The target was molybdopterin-guanine dinucleotide biosynthesis protein B from Bacillaceae.

Target sequence, possibly one domain of the protein: MTKVIQVVGYKNTGKTTMMEWFVNYFIQKGYRVGTIKHDGHEFEMDHEDTDTWRHTKAGAHVTAISSRQKSAIVKQQPMSLEEMIQQMDQDVDLIFVEGFKKADFPKIVMLKERQELSFLQSLTNVVACITWFSDCLWEGETFSIEEKQKVCYFLNKNVIQKGGH

Starting nanobody, numbered sequentially along the chain: EVQLVESGGGLVQAGGSLRLSCAASGSTFFDGRLRWYRQAPGKQRELVASIDSLGRGAYVDSVKGRFTISRDNAENTLYLQMNSLKPEDTAVYYCWDRDLSLPDGEYWGQGTQVTVSS

Structure prediction before any mutation:
């Protein structure tokens, strides 16, 4: 079963930077790693005026492309987190999810300011928080934003390997 | 085996100062977050102060400005400087260390008594 870890927090708390650290760390440990991002706005994964962009602009509901080393599928409909995980679970061992705060997977919570600590009360399955501030009194597992390597070590030992028995 | 040993407690008059120390022995290395807790008679153990691996401290409101947490990584020692002590600071004080190499790894000292008389 593919392991899923969420990274949640308000805007500009360093979620994407932390996602990059997690991906790099676990790739170097030999894991196949996937990522999922919640975006509350429209997004573009394609360059303007490429062939596939033009297919989509013409009204294609699903556009797919495959080359020697890459493939992509873009659907013009929403997909649930569970559906995205299911489509990836044969290809990866770990999935890091940026966002989807209401889902119940193990979460790393990014906190930029002390008053954001109340955000933890609205979340389930918080395994650690990463703070930009030094005066954190939350008694759960806490790391500074400057301790990225220690966070990765913690996840490996305490969440991924602990749960993999 | 890891052992945490607190020292520096005692009896002091209100307004006085004490410096608590916590030394680690055995194979434990102070490489993560460290904390001081206290437990007054008939009360639950409460957090007093926390220090991250970079030496930055955090304090509960009741001690902020009076207590200073610090660490010496070379000596594997945690400190709590307690100034302007009040009778309500009377408690057994415990140090706490998190071992990140183990799931749920944590260690507590046995405590040192601080008694503040009026």
């Amino acid at each position: 079963m593919t392991k899923v870890i969420q990274v949640v927090g308000y805007k500009n708390t360093g979620k994407t930077t932390m996602m990059e650290w997690f991906v790099n760390y676990f790739i170097q440990k030999g894991y196949r790693v996937g990522t999922i991002k919640h975006d509350g706005h429209e997004f573009e994964m394609d360059h303007e005026d490429t062939d596939t962009w033009r297919h989509t602009k013409a009204g294609a509901h699903v556009t797919a492309i495959s080359s020697r080393q890459k493939s992509a599928i873009v659907k013009q409909q929403p997909m649930s987190l569970e559906e995205m995980i299911q489509q990836m679970d044969q290809d990866v061992d770990l999935i890091f999810v940026e966002g989807f705060k209401k889902a119940d997977f193990p979460k790393i919570v990014m906190l930029k300011e002390r008053q954001e600590l109340s955000f933890l009360q609205s979340l389930t399955n918080v395994v650690a928080c990463i703070t930009w501030f030094s005066d954190c009194l939350w008694e759960g597992e806490t790391f500074s934003i400057e301790e990225k390597q220690k966070v990765c070590y913690f996840l490996n030992k305490n969440v991924i390997q602990k749960g993999g028995h | 085996e890891v052992q945490l040993v607190e020292s520096g407690g005692g009896l002091v008059q209100a307004g006085g100062s004490l410096r608590l120390s916590c030394a680690a022995s055995g194979s434990t290395f102070f490489d993560g977050r460290l904390r001081w807790y206290r437990q007054a008679p008939g009360k639950q153990r409460e957090l007093v102060a926390s220090i991250d691996s970079l030496g930055r401290g955090a304090y509960v409101d009741s001690v902020k400005g009076r207590f200073t947490i610090s660490r010496d990584n070379a000596e594997n020692t945690l400190y709590l400087q307690m100034n302007s002590l009040k009778p309500e600071d009377t408690a057994v004080y415990y140090c706490w260390d998190r071992d990140l190499s183990l799931p749920d790894g944590e260690y507590w000292g046995q405590g040192t008594q601080v008694t503040v008389s009026s």

Every structure and binding outcome here comes from computation rather than measurement.

The first step, S53N/L100A, gave a large predicted loss against the starting design, which served as the reference. In CDR2, Ser53 had hydrogen-bonded to target Glu147, while Leu100 in CDR3 had rested against target Phe143 and Tyr153. The variant could not be placed reliably. Alanine would cover little of that aromatic surface, although the serine edit may also have contributed.

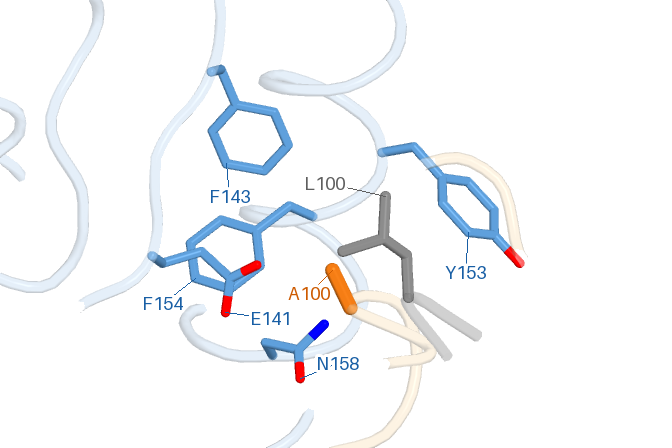
L100A is overlaid on the reference pose near Phe143, Tyr153 and Phe154, with the old side chain gray, the new one orange and target residues blue. In every panel, a dashed line is a polar contact in that particular model; a bond that most other predictions lack is treated as absent in the text.

R33Q/Y59I was also predicted to impair binding severely. Arg33 in CDR1 had lain against Thr142 on a target strand, whereas Tyr59 in CDR2 only grazed target Leu137. No dependable pose emerged. Shortening the arginine may have removed useful packing, but the edits were not tested separately.

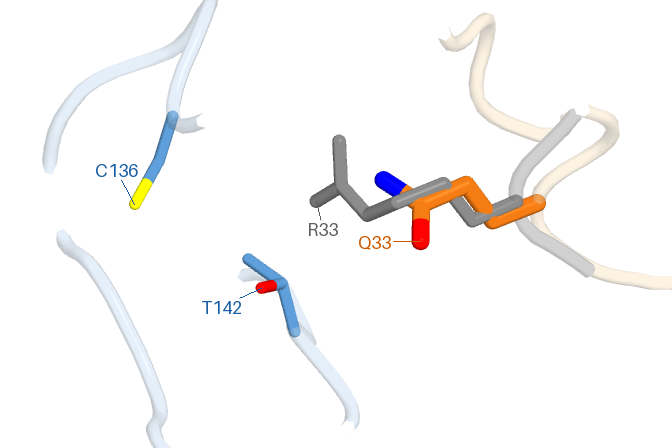
R33Q is shown with target Cys136 and Thr142.

With L100E/D104Y, the predicted loss was again large and the pose uncertain. In the reference, Asp104 in CDR3 formed a salt bridge with target Lys162 and a backbone hydrogen bond to target Asn158. Tyrosine lacks the charge for that bridge, and glutamate at binder position 100 would bring a charge to an aromatic patch. Either could have been costly.

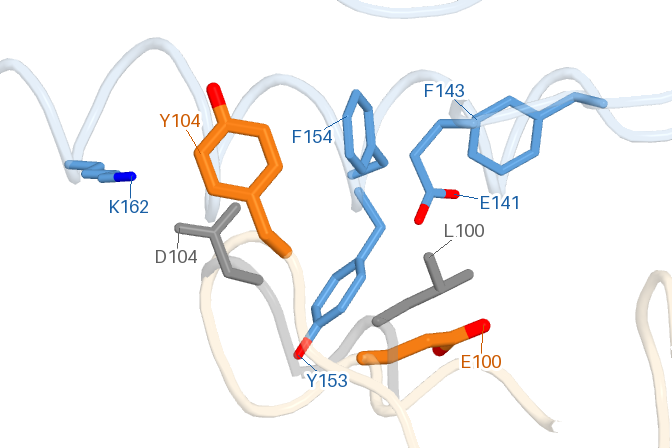
L100E/D104Y is shown with target Phe143, Tyr153, Phe154 and Lys162.

Y59S produced a predicted gain and became the reference. Like the tyrosine, the serine only brushed target Leu137. The differences lay elsewhere: binder Asp31 gained a salt bridge with target Lys150, and the backbone of binder Ser53 hydrogen-bonded to target Glu147, although binder Asp52 also came near that like charge. The smaller side chain may have let the nanobody settle differently.

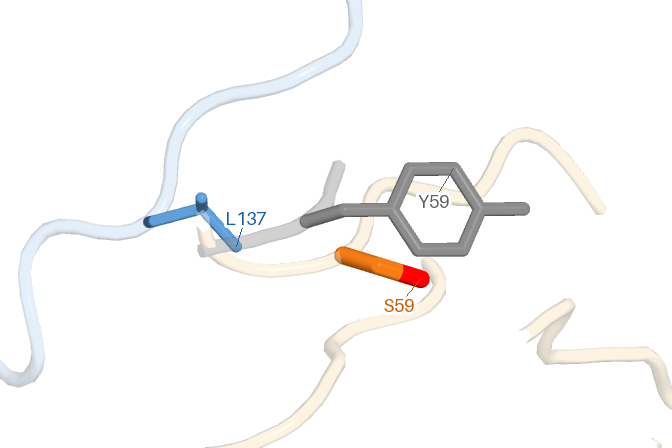
Y59S is shown beside target Leu137.

Next came R33L/D104T, a large predicted loss. Binder Arg33 had both packed against target Thr142 and hydrogen-bonded to its backbone, a bond that a leucine side chain cannot make. Threonine likewise could not replace the charge pairing between binder Asp104 and target Lys162. The variant had no trustworthy pose, and the cost could not be divided between the edits.

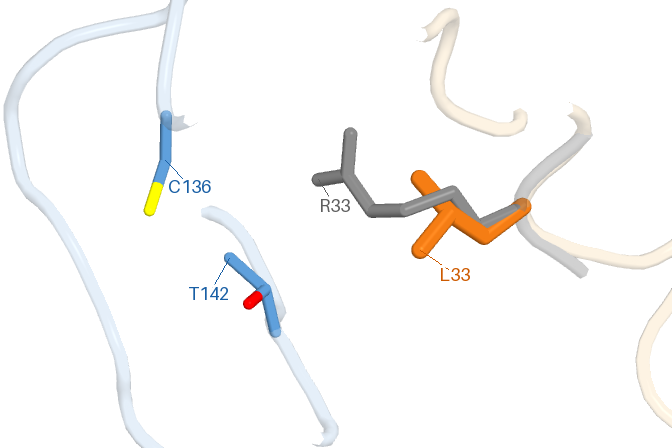
R33L is overlaid on the reference pose beside target Cys136 and Thr142.

L100F/P103L was predicted to impair binding greatly. Binder Leu100 had nestled against target Phe143, Tyr153 and Phe154, and binder Pro103 against target Lys162. The new complex was too uncertain to interpret. Phenylalanine may have been too bulky for the patch, or removing proline may have loosened CDR3.

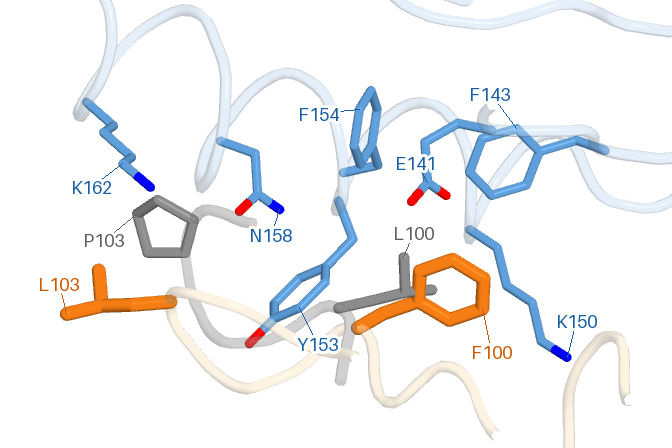
L100F/P103L is shown with target Phe143, Tyr153, Phe154 and Lys162.

For D52W/S59R, the result was a large predicted loss. Asp52 in CDR2 had sat near the like-charged target Glu147, and binder Ser59 had made only glancing contact with target Leu137. Both replacements were much larger and might have crowded the interface, but there was no reliable pose to confirm this.

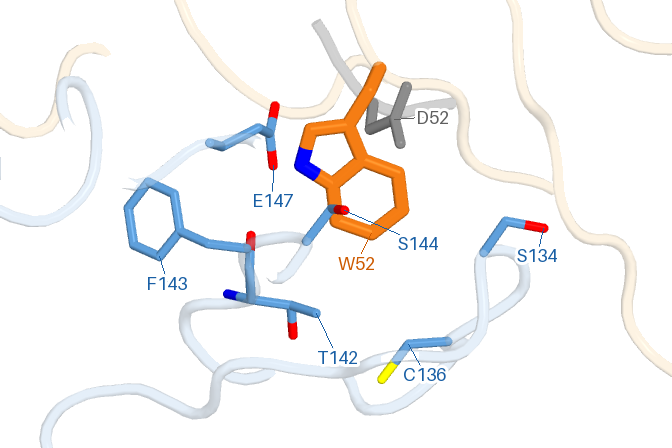
D52W is overlaid on the reference pose near target Ser134, Ser144 and Glu147.

D52Q alone also brought a large predicted loss, with no credible placement. Neutral glutamine should have relieved any repulsion from target Glu147, so the contacts did not explain the result. Both replacements tried here were larger and uncharged, suggesting that the size or charge of binder Asp52 helped shape CDR2.

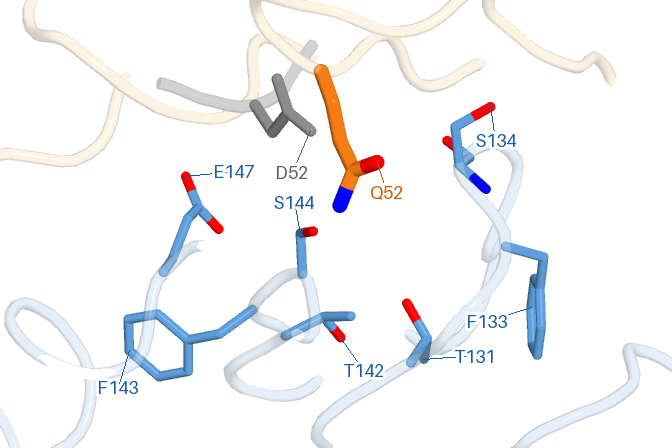
D52Q is shown with target Ser134, Thr142, Ser144 and Glu147.

The step R35I/L102Y was predicted to impair binding sharply. Arg35 in CDR1 had hydrogen-bonded to the backbone of the target loop at Trp138, Glu139 and Gly140, while Leu102 in CDR3 scarcely reached target Asn158. The variant's pose was unresolved. Isoleucine has no side-chain hydrogen-bond donors, making that edit the likelier cause, though it was not isolated.

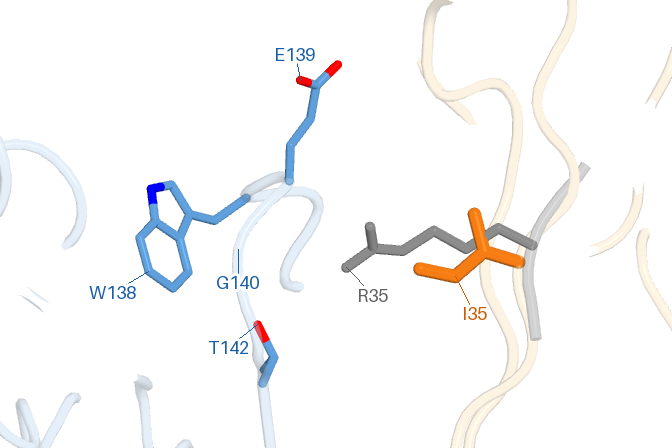
R35I is shown with target Trp138, Glu139, Gly140 and Thr142.

S59Y/D104N led to a large predicted loss. The restored binder Tyr59 still only skimmed target Leu137. Binder Asn104 kept the backbone hydrogen bond to target Asn158 but lost the salt bridge with target Lys162. Since asparagine resembles aspartate in shape, this pointed to the value of the charge, although undoing the earlier serine edit probably explained part of the loss.

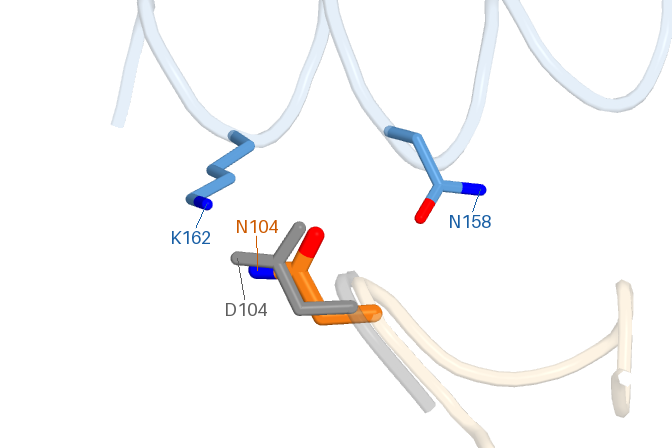
D104N is shown with target Asn158 and Lys162.

L100I/L102I was predicted to improve binding, and both edits entered the reference. Binder Ile100 retained the packing against target Phe143, Tyr153 and Phe154 and the backbone hydrogen bond to target Asn158, and it also reached target Lys150. Binder Ile102 remained at the fringe, near Asn158. Isoleucine's earlier branch point may have fitted the patch better, though neither edit was tried alone. The gain came even though the contacts that had appeared with Y59S at binder Asp31, Asp52 and Ser53 dropped away.

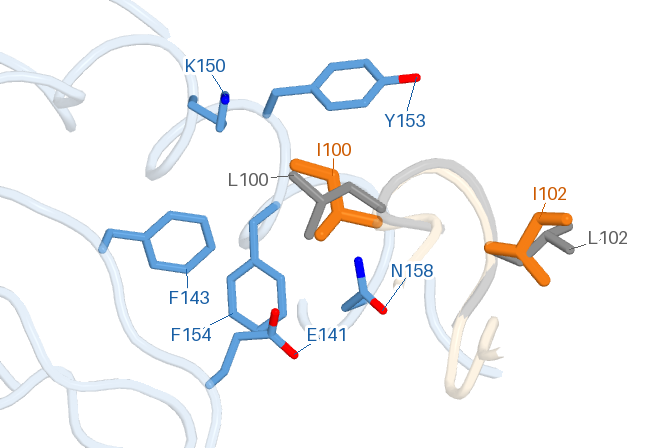
L100I/L102I is shown with target Phe143, Lys150, Tyr153, Phe154 and Asn158.

R56K left predicted binding essentially unchanged and was not kept. In CDR2, Arg56 had packed against target Ser134, hydrogen-bonded to target Ser144 and formed a salt bridge with target Glu146. Lysine kept only the packing, so those polar contacts apparently contributed little overall.

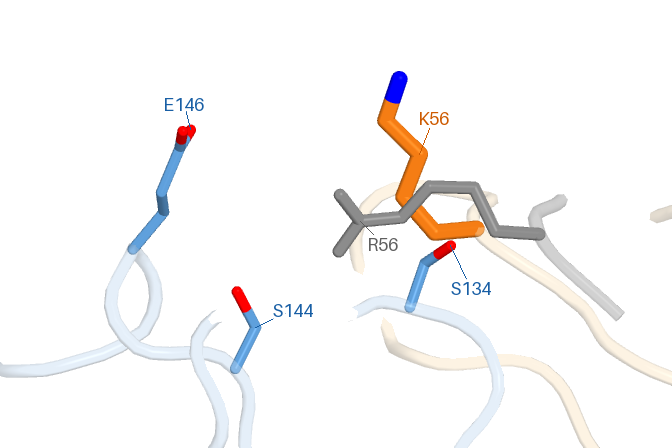
R56K is shown with target Ser134, Ser144 and Glu146.

The pair R33K/L54R gave a predicted loss. Binder Lys33 only grazed target Cys136 and Thr142, giving up the arginine's firmer contact with Thr142. In CDR2, Arg54 turned leucine's light touch on target Glu146 into a salt bridge, but binder Arg56 lost its hydrogen bond to target Ser144. Preserving the charge at position 33 and adding a bridge were together not enough.

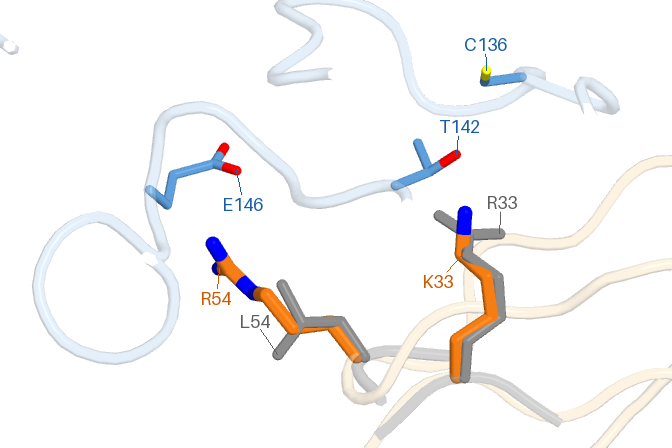
R33K/L54R is shown with target Cys136, Thr142 and Glu146.

L54R/S59E made no appreciable difference to predicted binding, so the reference stood. Binder Arg54 again bridged to target Glu146 while binder Arg56 lost its bond to target Ser144, and binder Glu59 stayed as marginal to target Leu137 as serine had been. The comparison suggested that R33K caused the preceding loss, unless S59E was compensating here.

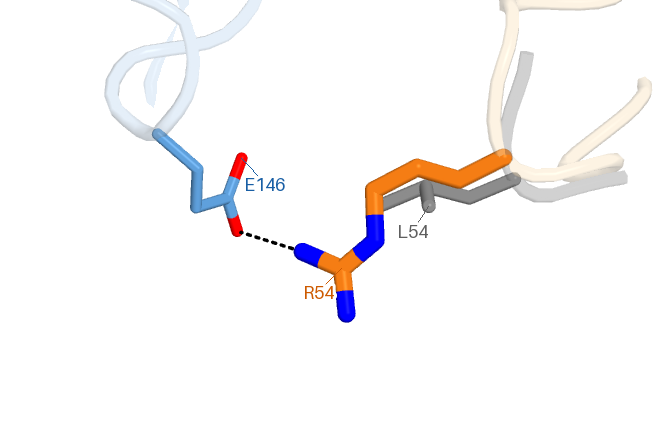
L54R is shown beside target Glu146.

F29S/E106K yielded a predicted gain and was carried forward as the reference. Neither phenylalanine nor serine at position 29 in CDR1 made lasting contact with the target. In CDR3, Glu106 had made none either, but Lys106 just reached target Glu141. The Asp31 salt bridge with target Lys150 returned, along with the Ser53 backbone bond and the closeness of Asp52 to target Glu147. A positive charge near Glu141 may have helped, as may a change in CDR1 shape, but the effects were not separated.

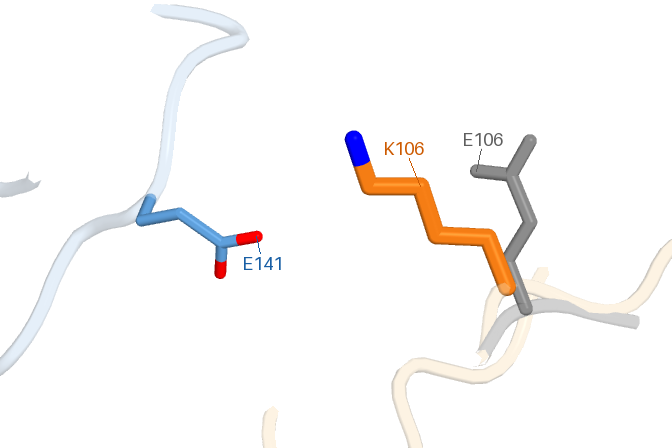
E106K is shown beside target Glu141.

P103D/K106R was predicted to impair binding. Binder Pro103 had lightly touched target Lys157, Asn158 and Lys162, and the aspartate packed against Lys162 without forming a salt bridge. Binder Arg106 did form one, with target Glu141. The closer contacts therefore did not account for the loss, which might have reflected the removal of proline's restraint on CDR3.

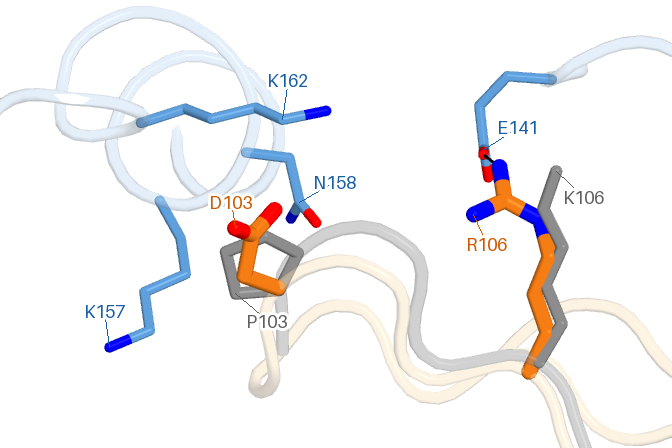
P103D/K106R is shown with target Glu141, Lys157, Asn158 and Lys162.

With S101H, predicted binding stayed about level, and serine was retained. Both side chains at this CDR3 position lay against Tyr153 on the target helix. The histidine ring was accommodated but seemed to add nothing useful.

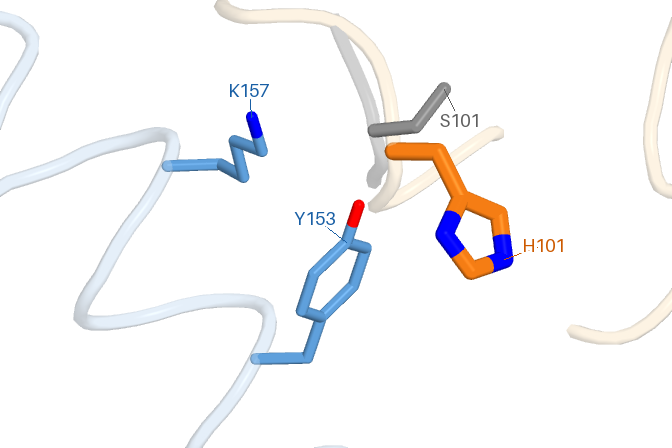
S101H is shown with target Tyr153 and Lys157.

R98F/P103T resulted in a large predicted loss. In CDR3, Arg98 had packed and formed a salt bridge with target Glu141 and hydrogen-bonded to target Asn158. Phenylalanine packed against Glu141 and target Phe154 but made neither polar interaction. Binder Thr103 hydrogen-bonded to the backbone of target Lys157 and packed against target Lys162, while the recently regained contacts at binder Asp31, Asp52 and Ser53 disappeared. The added packing probably could not replace the arginine's polar bonds, although losing the proline may have mattered too.

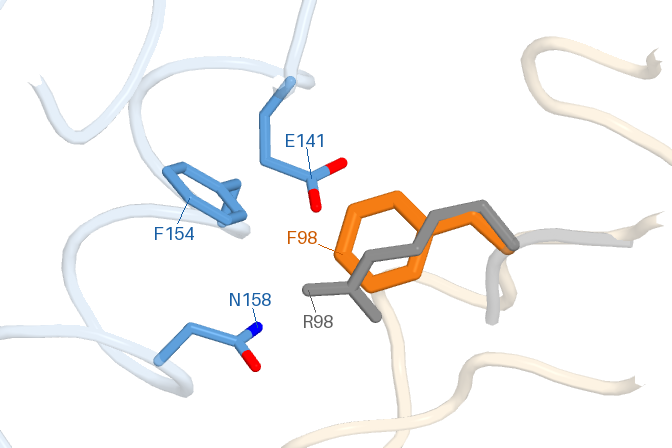
R98F is shown with target Glu141, Phe154 and Asn158.

The best design overall carried F29S/Y59S/L100I/L102I/E106K. It had a confidently modelled interface and a large predicted gain over the start.

Final sequence: EVQLVESGGGLVQAGGSLRLSCAASGSTSFDGRLRWYRQAPGKQRELVASIDSLGRGASVDSVKGRFTISRDNAENTLYLQMNSLKPEDTAVYYCWDRDISIPDGKYWGQGTQVTVSS

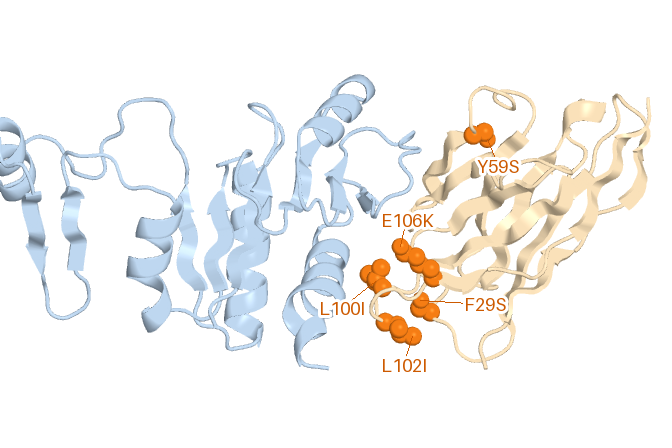
The final complex is shown with the target pale blue, the binder pale orange and the side chains that differ from the start as orange spheres.

Against this target, the predictions favored a medium-sized aliphatic side chain at binder position 100, with isoleucine in the best design, covering target Phe143, Tyr153 and Phe154. Around it, they favored Arg98 for target Glu141 and Asn158, and a negative charge at position 104 for target Lys162. Long hydrogen-bond donors at binder Arg33 and Arg35 suited the target backbone from Trp138 to Thr142, with framework Tyr37 and Leu47 meeting the same loop. Much of this evidence came from paired edits, so individual contributions remained uncertain.

At the edges, the predictions favored serine over tyrosine at binder position 59, and Ser29 together with Lys106. Positions 54, 56 and 101 tolerated the changes tried, and new salt bridges did not by themselves ensure a predicted gain. The changes to avoid were a tiny, charged or aromatic residue at position 100, removal of the interface arginines at 33, 35 and 98, neutralization of Asp104, and replacement of Pro103 or of Asp52, despite the like charge beside it.